# Substitutions in a minibinder against a YbgC/FadM thioesterase

The target is a YbgC/FadM family acyl-CoA thioesterase from the Terrabacteria group.

Target sequence: MYTYTHHRKVAYHETDKMGITHHANYVKFLEEARVGYLESIGLPFQLFESRGVTSPVVGIQIEYHHPSTFGDELLIAVVVTKYTGVRYEVAYEITQASDGAQVAVASSKHCFLAESKVVSLKKACPDLHETFSRRIAEA

Starting binder sequence: SRELRREFRRVARELRSPEFERRLEEAVRRHPEQAEAIRDSADKAQAFAQIAEQQGPRASDSSLETVIRLYRELMRLMQ

Here is the predicted structure of the unmutated complex.
């Protein structure tokens, strides 16, 4: 399976009064990482949008294991674990760049919409479907 | 720990094997009402094992423990 690693630092405004990253901000970090993953396989969000396709989040699960703080560099490993052309699923691991400590693990589920209806990429955008299918399977 | 890393390597090797894929198919056939749960559990265990392997020596004990936990949960579902 193709793995992409997203790098980002925790910003001051992302932390609470005690300097700890607020748990809700990890959801935004997952989105950043997923956007980066799609760009890395040649499928930036702008390309889907140009075809009238969006891909909303249907569900997210996160397990928090260790806190992070302002200035920490986080590595977010991203793998697409399932792709049907209608839906896909993503697994994430967030680690501290400094020592590899596991900050969180997560998963998310997505579908594809066109004209506010669930669609298959195979039918709606066969070229994007081919790229998605091929690139997510690469080692 | 050395023992944890040894167990992780055995689990990761198994999760990549063709024999595991055959056992997974057999378990799905035995448990048709749980087929989706079994396949989803396998997908997660395989994904996190791959992530940990790519980290190599930098993989934390927590990362390895997550893989082993997911593997054990999968084995229970496949019984």

All structures and binding changes described here come from computer prediction, with nothing measured at the bench.

1. What does F48I do in the binder's third helix? Result: it is predicted to diminish binding. In the reference, which for now is the starting binder, F48 lies against target residues A91, Y92, E93 and V105. With isoleucine, the model finds no reliable placement for the binder. A shorter, branched side chain probably cannot cover this patch as a flat ring does.

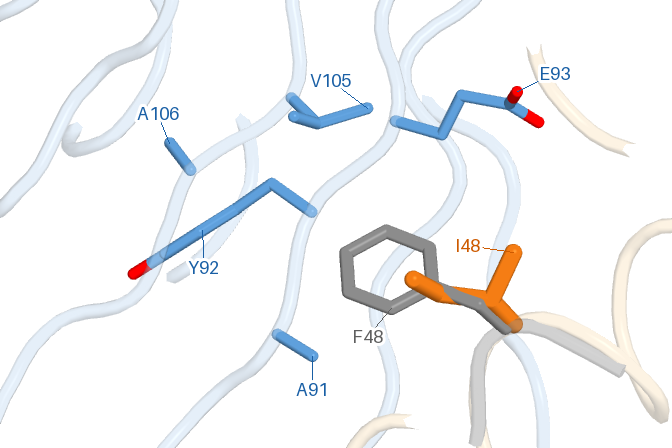
F48I laid onto the reference pose near target A91, Y92, E93 and V105, with the old side chain in gray, the new one in orange and target residues in blue. Dashes in these pictures mark polar contacts in a single prediction; some don't hold up in repeat predictions, and the text doesn't count them.

2. How does the binder fare with F48R, S62L and R69K? Result: the modelled interaction gets much weaker. The substitutions touch the phenylalanine's patch, S62's contact with target Q102 and R69's salt bridge to target E63. Putting a charge in place of the ring is a plausible cause, but the docking is uncertain and the three effects cannot be separated.

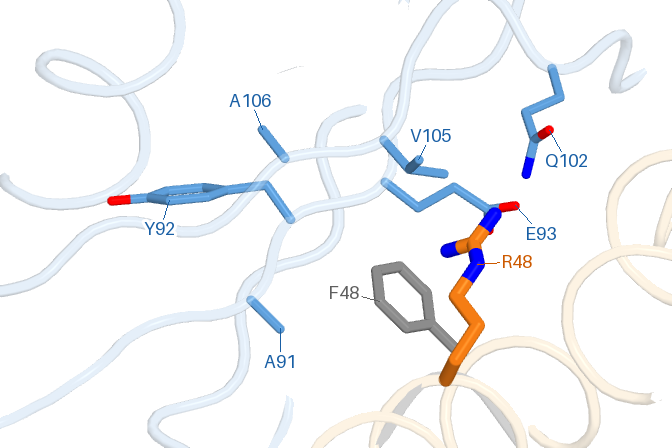
F48R overlaid on the reference pose, with target A91, Y92, E93 and V105.

3. What about S62L and S63Y, side by side in helix 4? Result: this candidate is far less likely to bind, by the model. Binder S62 rests against target Q102, and binder S63 hydrogen bonds to target E93. No convincing complex emerges once both are enlarged, which suggests that the start of this helix has little room to spare.

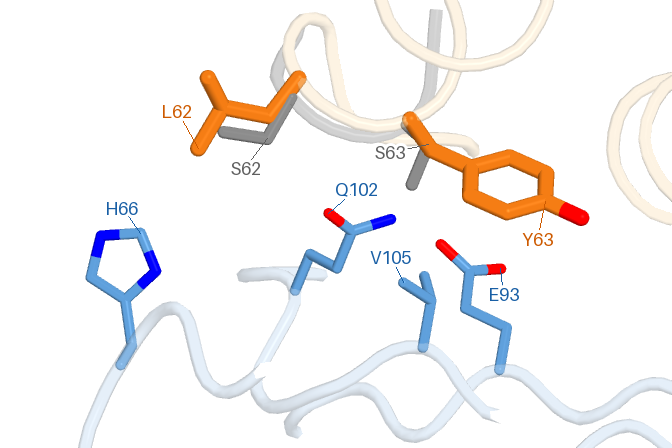
S63Y and S62L with target H66, E93, Q102 and V105.

4. What happens with D40L, Q50L and R69K together? Result: predicted binding drops sharply. In the reference, D40 forms a salt bridge with target K82, R69 forms one with target E63, and Q50 hydrogen bonds to target T3 and the backbone of M1. Leucine can make none of these polar bonds, and lysine keeps arginine's charge with less reach. The binder's position becomes uncertain, and no single substitution can be blamed.

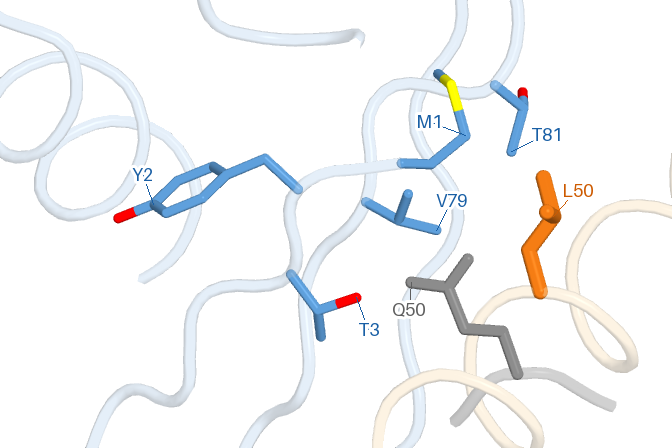
Q50L beside target M1, Y2, T3 and V79.

5. How do A47M and Q50F play out in helix 3? Result: the pair is predicted to diminish binding greatly. The binder's small A47 sits against target V79, so methionine may crowd that spot, while phenylalanine gives up Q50's hydrogen bonds to target M1 and T3. Either could contribute, and the model offers no dependable pose to settle it.

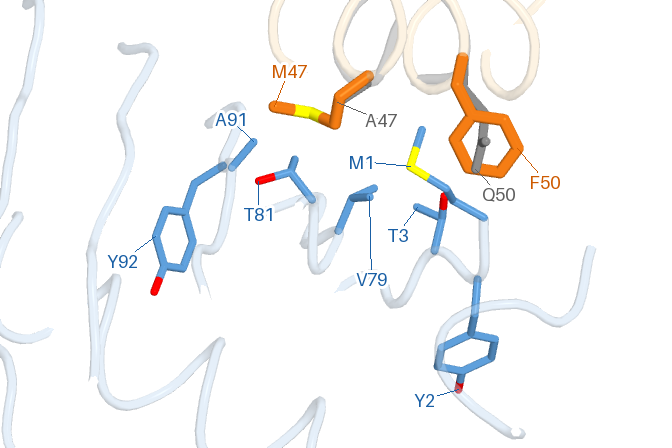
Q50F and A47M superimposed on the reference pose, near target M1, T3, V79 and A91.

6. What does S62Y do alone? Result: the modelled interaction becomes far weaker. Serine fits against target Q102, whereas the tyrosine candidate has no well-defined docking. Together with the two candidates carrying S62L, this points to a need for a small side chain at binder position 62.

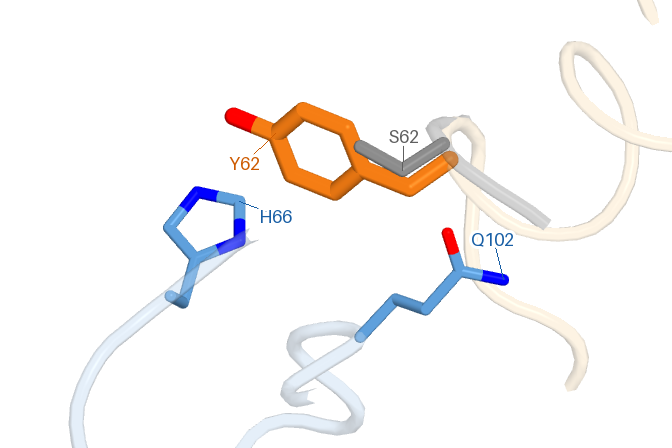
S62Y with target H66 and Q102.

7. What follows from F48V with the loop substitution R58Q? Result: by the model, binding is much less likely. Binder R58 only grazes target A97, while F48 covers the strand surface around target Y92 and V105. The complex is no longer predicted with confidence. Shrinking the ring to valine is the likelier cause, given F48I, though it is not tested separately.

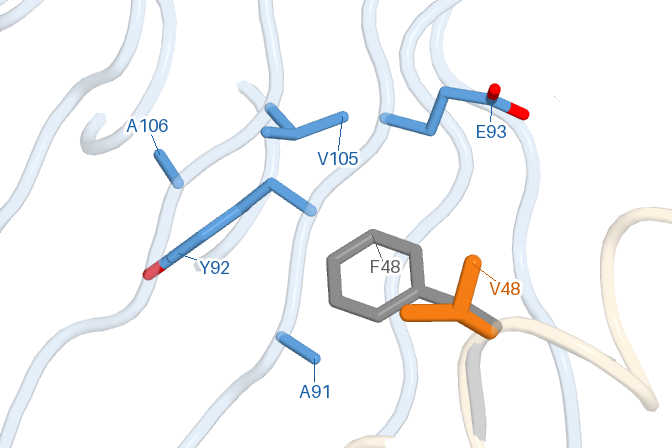
F48V placed on the reference pose, with target A91, Y92, E93 and V105.

8. How does the binder respond to Q50E and I51K? Result: predicted binding falls steeply. Binder I51 normally meets the nonpolar target residues A77 and V79, which offer a lysine nothing to offset its charge. Glutamate at 50 also lacks the amide hydrogens that glutamine can donate near target M1 and T3. Both are reasonable suspects, but the pose is too uncertain to tell.

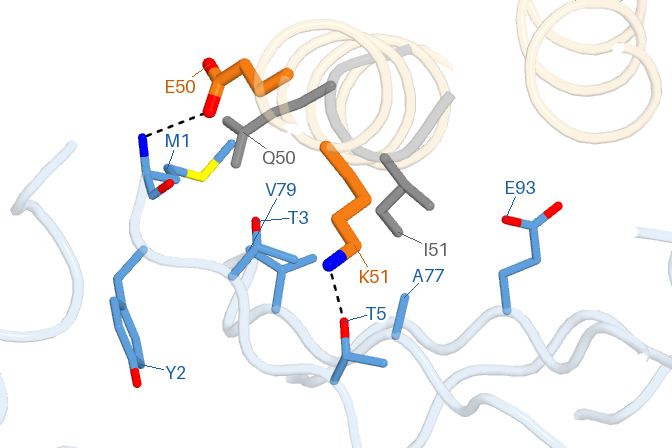
I51K and Q50E among target M1, T3, A77 and V79.

9. What is the effect of R58M, in the loop between helices 3 and 4? Result: predicted binding is essentially unchanged. Arginine only brushes target A97, and methionine makes no consistent contact with the target. This position appears to contribute little, and the starting binder remains the reference.

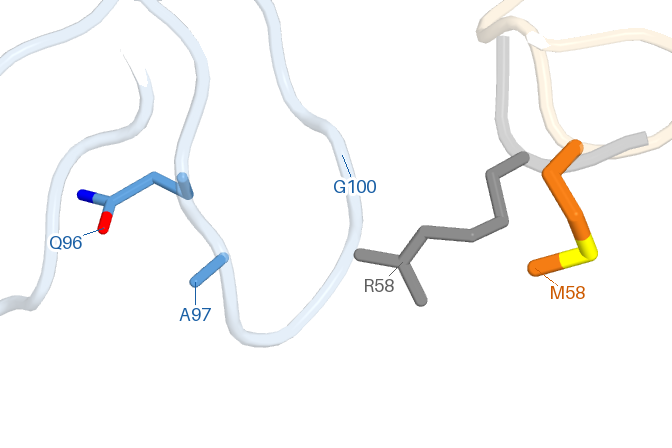
R58M near target Q96, A97 and G100.

10. What comes of D43S, Q50W and Q54V, all in helix 3? Result: the modelled interaction stays about level. Binder W50 keeps the hydrogen bonds to target T3 and the M1 backbone, still leans on M1, and also reaches target A139. Binder V54 trades a hydrogen bond to T3 for packing against it, and S43 is as peripheral as the aspartate was. This edge of the site can evidently take a large ring at 50, but the set brings no net gain and is not kept.

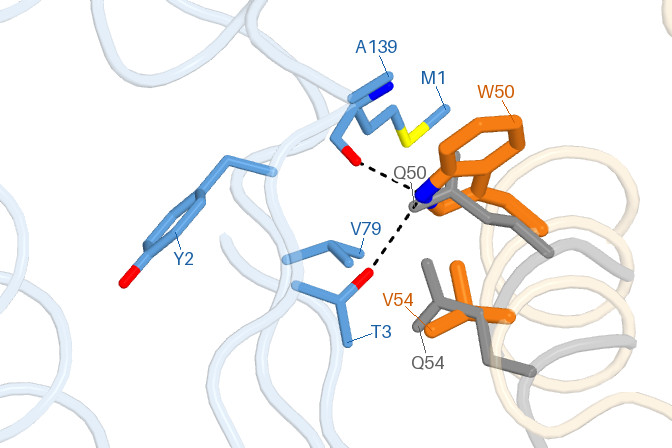
Q50W and Q54V with target M1, T3, V79 and A139.

11. What if the binder takes both Q50E and Q54E? Result: it is far less likely to bind, by the model. Both glutamines hydrogen bond to target T3, and Q50 also bonds to the M1 backbone. Glutamate has nearly the same shape, yet the binder loses its defined position. Adjacent negative charges, or the loss of hydrogen bond donors, may be to blame.

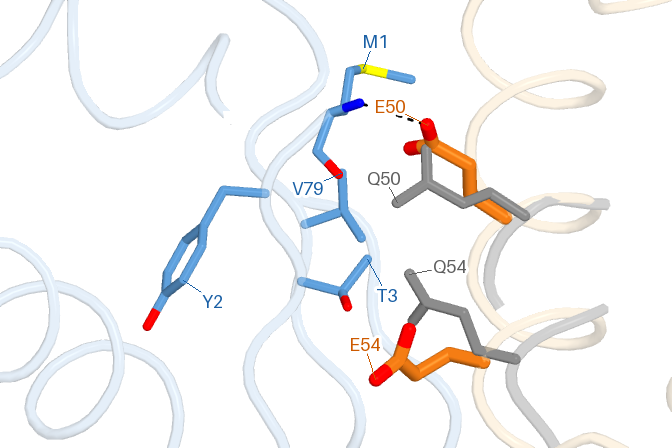
Q50E and Q54E beside target M1, Y2 and T3.

12. How does Q50E fare when paired with S63Q? Result: a large loss of binding is predicted. Glutamine at binder position 63 may be too long to reproduce serine's hydrogen bond to target E93, though there is no trustworthy pose to check. Every candidate with Q50E has fallen sharply, always alongside another substitution, so the case against it is suggestive only.

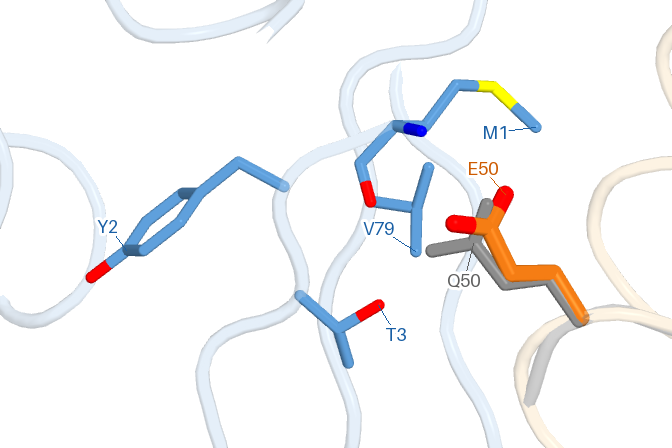
Q50E laid over the reference pose, near target M1, Y2 and T3.

13. What does F48R do by itself? Result: the modelled interaction weakens greatly. Arginine might seem a good partner for target E93, but it replaces a ring that also covers target A91, Y92 and V105, and no stable placement is found. This substitution alone could account for candidate 2. With isoleucine and valine also faring poorly, binder position 48 seems to need a broad, nonpolar face.

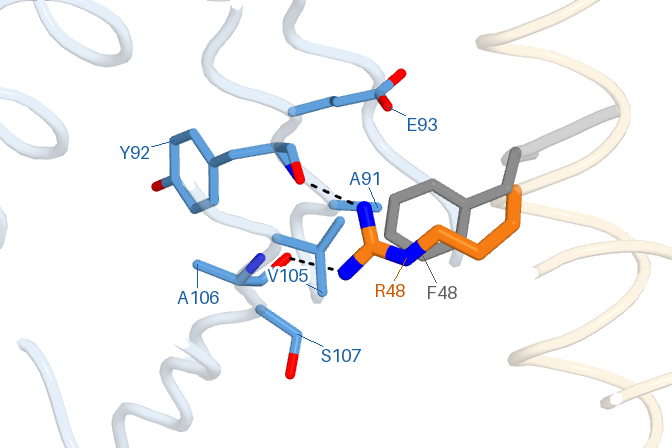
F48R with target A91, Y92, E93 and V105.

14. What about A47Y, one residue earlier in the helix? Result: it is predicted to diminish binding severely. Alanine sits directly against target V79, and with tyrosine the model cannot dock the binder convincingly. A bulky side chain probably holds helix 3 away from the target's sheet, a reading that also fits the candidate with A47M.

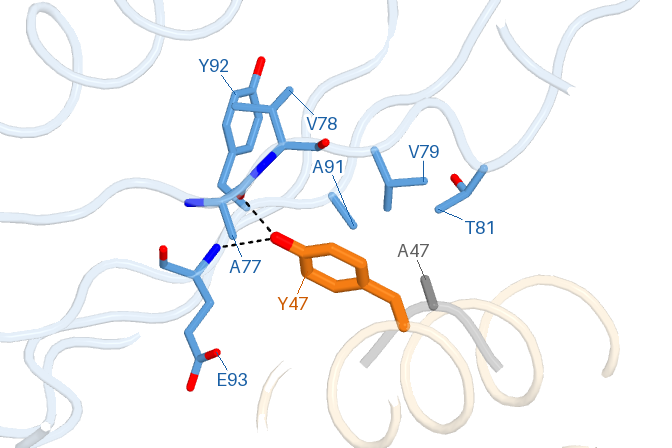
A47Y among target A77, V79, T81 and A91.

15. How do K44F in helix 3 and S60N in the loop affect things? Result: this candidate is less likely to bind, by the model. Binder K44 makes only glancing contact with target Q61 and S107, while binder S60 hydrogen bonds to the backbone of target G100. Asparagine may not fit that bond's geometry, or the new ring may be in the way. The uncertain pose leaves the question open.

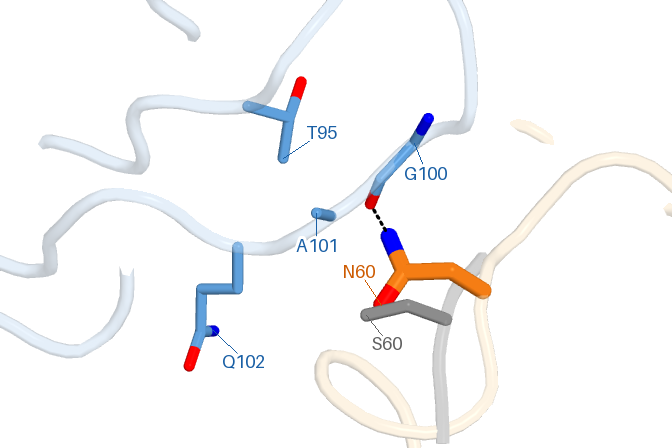
S60N near target T95, G100, A101 and Q102.

16. What does D43R do in helix 3? Result: it is predicted to boost binding greatly. Aspartate hardly reaches target T81 and K82, whereas the longer arginine packs against both, and binder E36 gains a salt bridge to K82. The added reach may be what helps, since the short serine in candidate 10 also stayed at the margin. Arginine does bring a like charge close to K82, so the contacts only partly explain a gain this large. D43R is carried forward in the new reference.

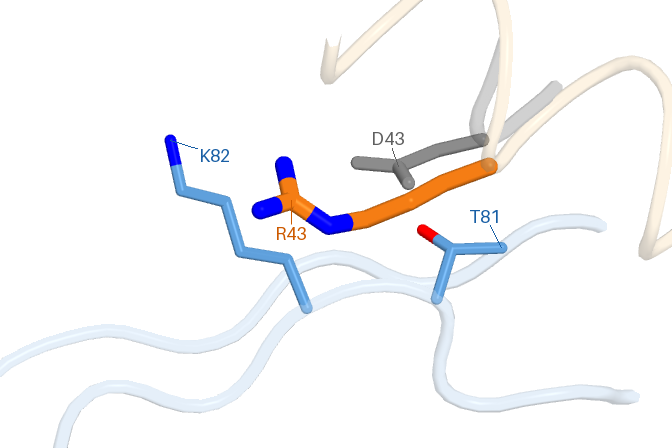
D43R with target T81 and K82.

17. What happens when I51F and Q55L are added? Result: the modelled interaction gets stronger. Binder I51 touches target A77 and V79, and F51 extends that footprint to target T3, V78, A91, Y92 and E93. Binder L55 gives up glutamine's hydrogen bond to E93 and only skims E93 and T95. Elsewhere, binder R58 gains a bond to the target's S98 backbone, while the contacts of binder A47 with V79 and S60 with G100 lapse. The ring's wider coverage is the likely benefit, although it is not tested alone. Both substitutions enter the reference.

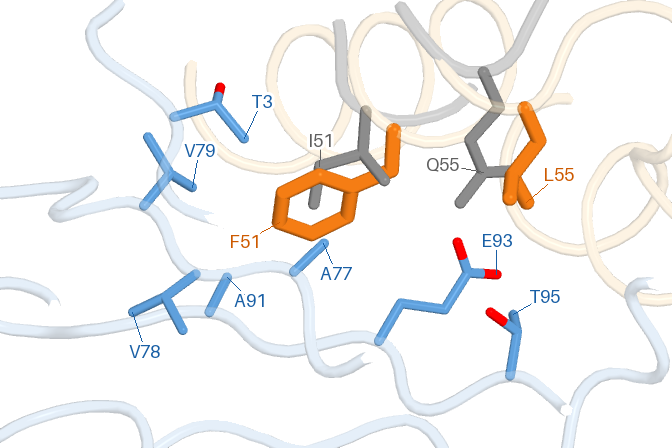
I51F and Q55L with target A77, V79, A91, E93 and T95.

18. What do Q50L, Q54R and L55R do on this background? Result: the binder is more likely to bind, by the model. Binder L50 packs against target M1 and T3, giving up glutamine's bond to the M1 backbone. R54 takes over that bond and also hydrogen bonds to T3, which Q54 merely rests against in the reference. R55 forms a salt bridge with target E93 and lies along T95. Binder S60 regains its bond to G100 and R43 is again against K82, while binder D40 loses its bridge to K82, R58 its bond to S98, and S62 its packing on Q102. Q50L also appeared in candidate 4, so its effect may depend on its partners. The three share the credit and become part of the reference.

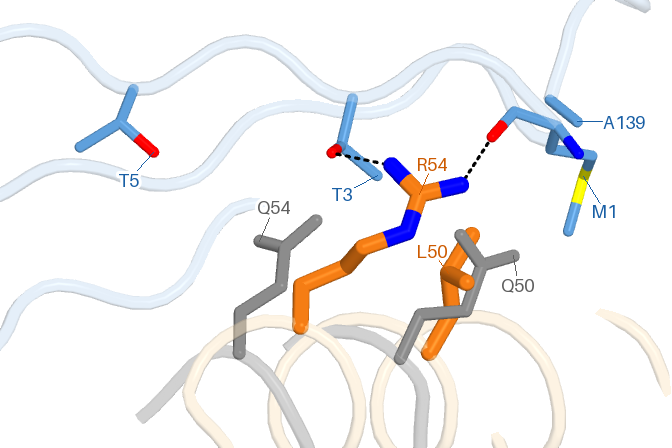
Q50L and Q54R beside target M1, T3, T5 and A139.

19. How does the binder fare with R43E, R54H and S63V? Result: predicted binding is far weaker. Glutamate could in principle pair with target K82, but it removes the arginine that packs there and on T81. Histidine may be too short to reach target M1 and T3 as R54 does, and valine cannot make binder S63's hydrogen bond to target E93. No reliable complex is predicted, so the losses cannot be apportioned, and the reference stands.

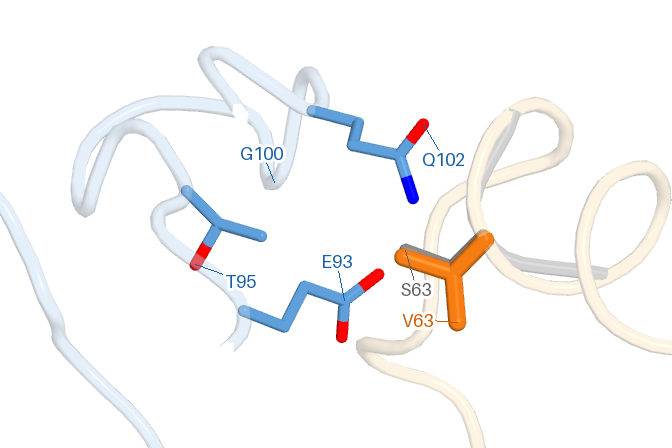
S63V overlaid on the reference pose, with target E93, T95, G100 and Q102.

The best design overall is candidate 18, which differs from the start by D43R, Q50L, I51F, Q54R and Q55R. It is predicted to bind far better than the starting binder, with a confidently modelled interface.

Final binder sequence: SRELRREFRRVARELRSPEFERRLEEAVRRHPEQAEAIRDSARKAQAFALFAERRGPRASDSSLETVIRLYRELMRLMQ

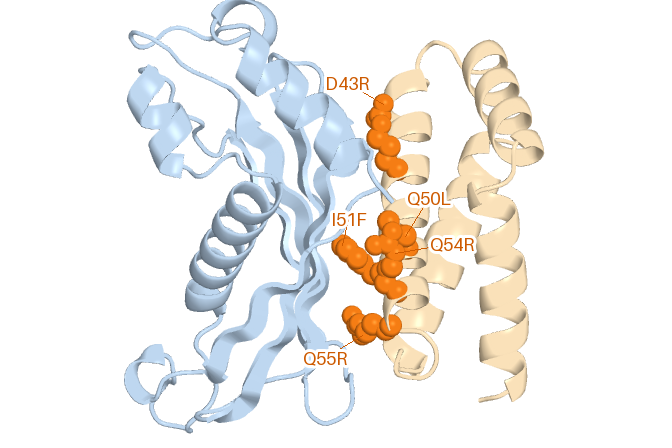
The whole final complex, with the target in pale blue, the binder in pale orange and the side chains that differ from the start as orange spheres.

Against this target, the predictions favor a binder that lays two aromatic rings on the exposed sheet: F48 over target Y92, E93 and V105, and F51 across target A77 to V79 and A91 to E93. Long side chains suit the rim. Binder R43 packs on target T81 and K82, and R55 pairs with target E93. At the target's N terminus, binder L50 supplies packing and R54 supplies hydrogen bonds to M1 and T3. The evidence is most direct for F48 and R43, which were each probed by single substitutions.

Where the two proteins come close, the predictions favor small residues: alanine at binder position 47 and serines at 60, 62 and 63. These serines hydrogen bond to the target's G100 backbone, Q102 backbone and E93 respectively, and binder T66 adds a bond to Q102. Position 58 appears tolerant. The clearest things to avoid are a smaller or charged side chain at 48 and bulk at 47 or 62. Glutamate at 50 or 54, lysine at 51 and replacements for S60 or S63 also look unfavorable in the model, though they were tried only in combinations.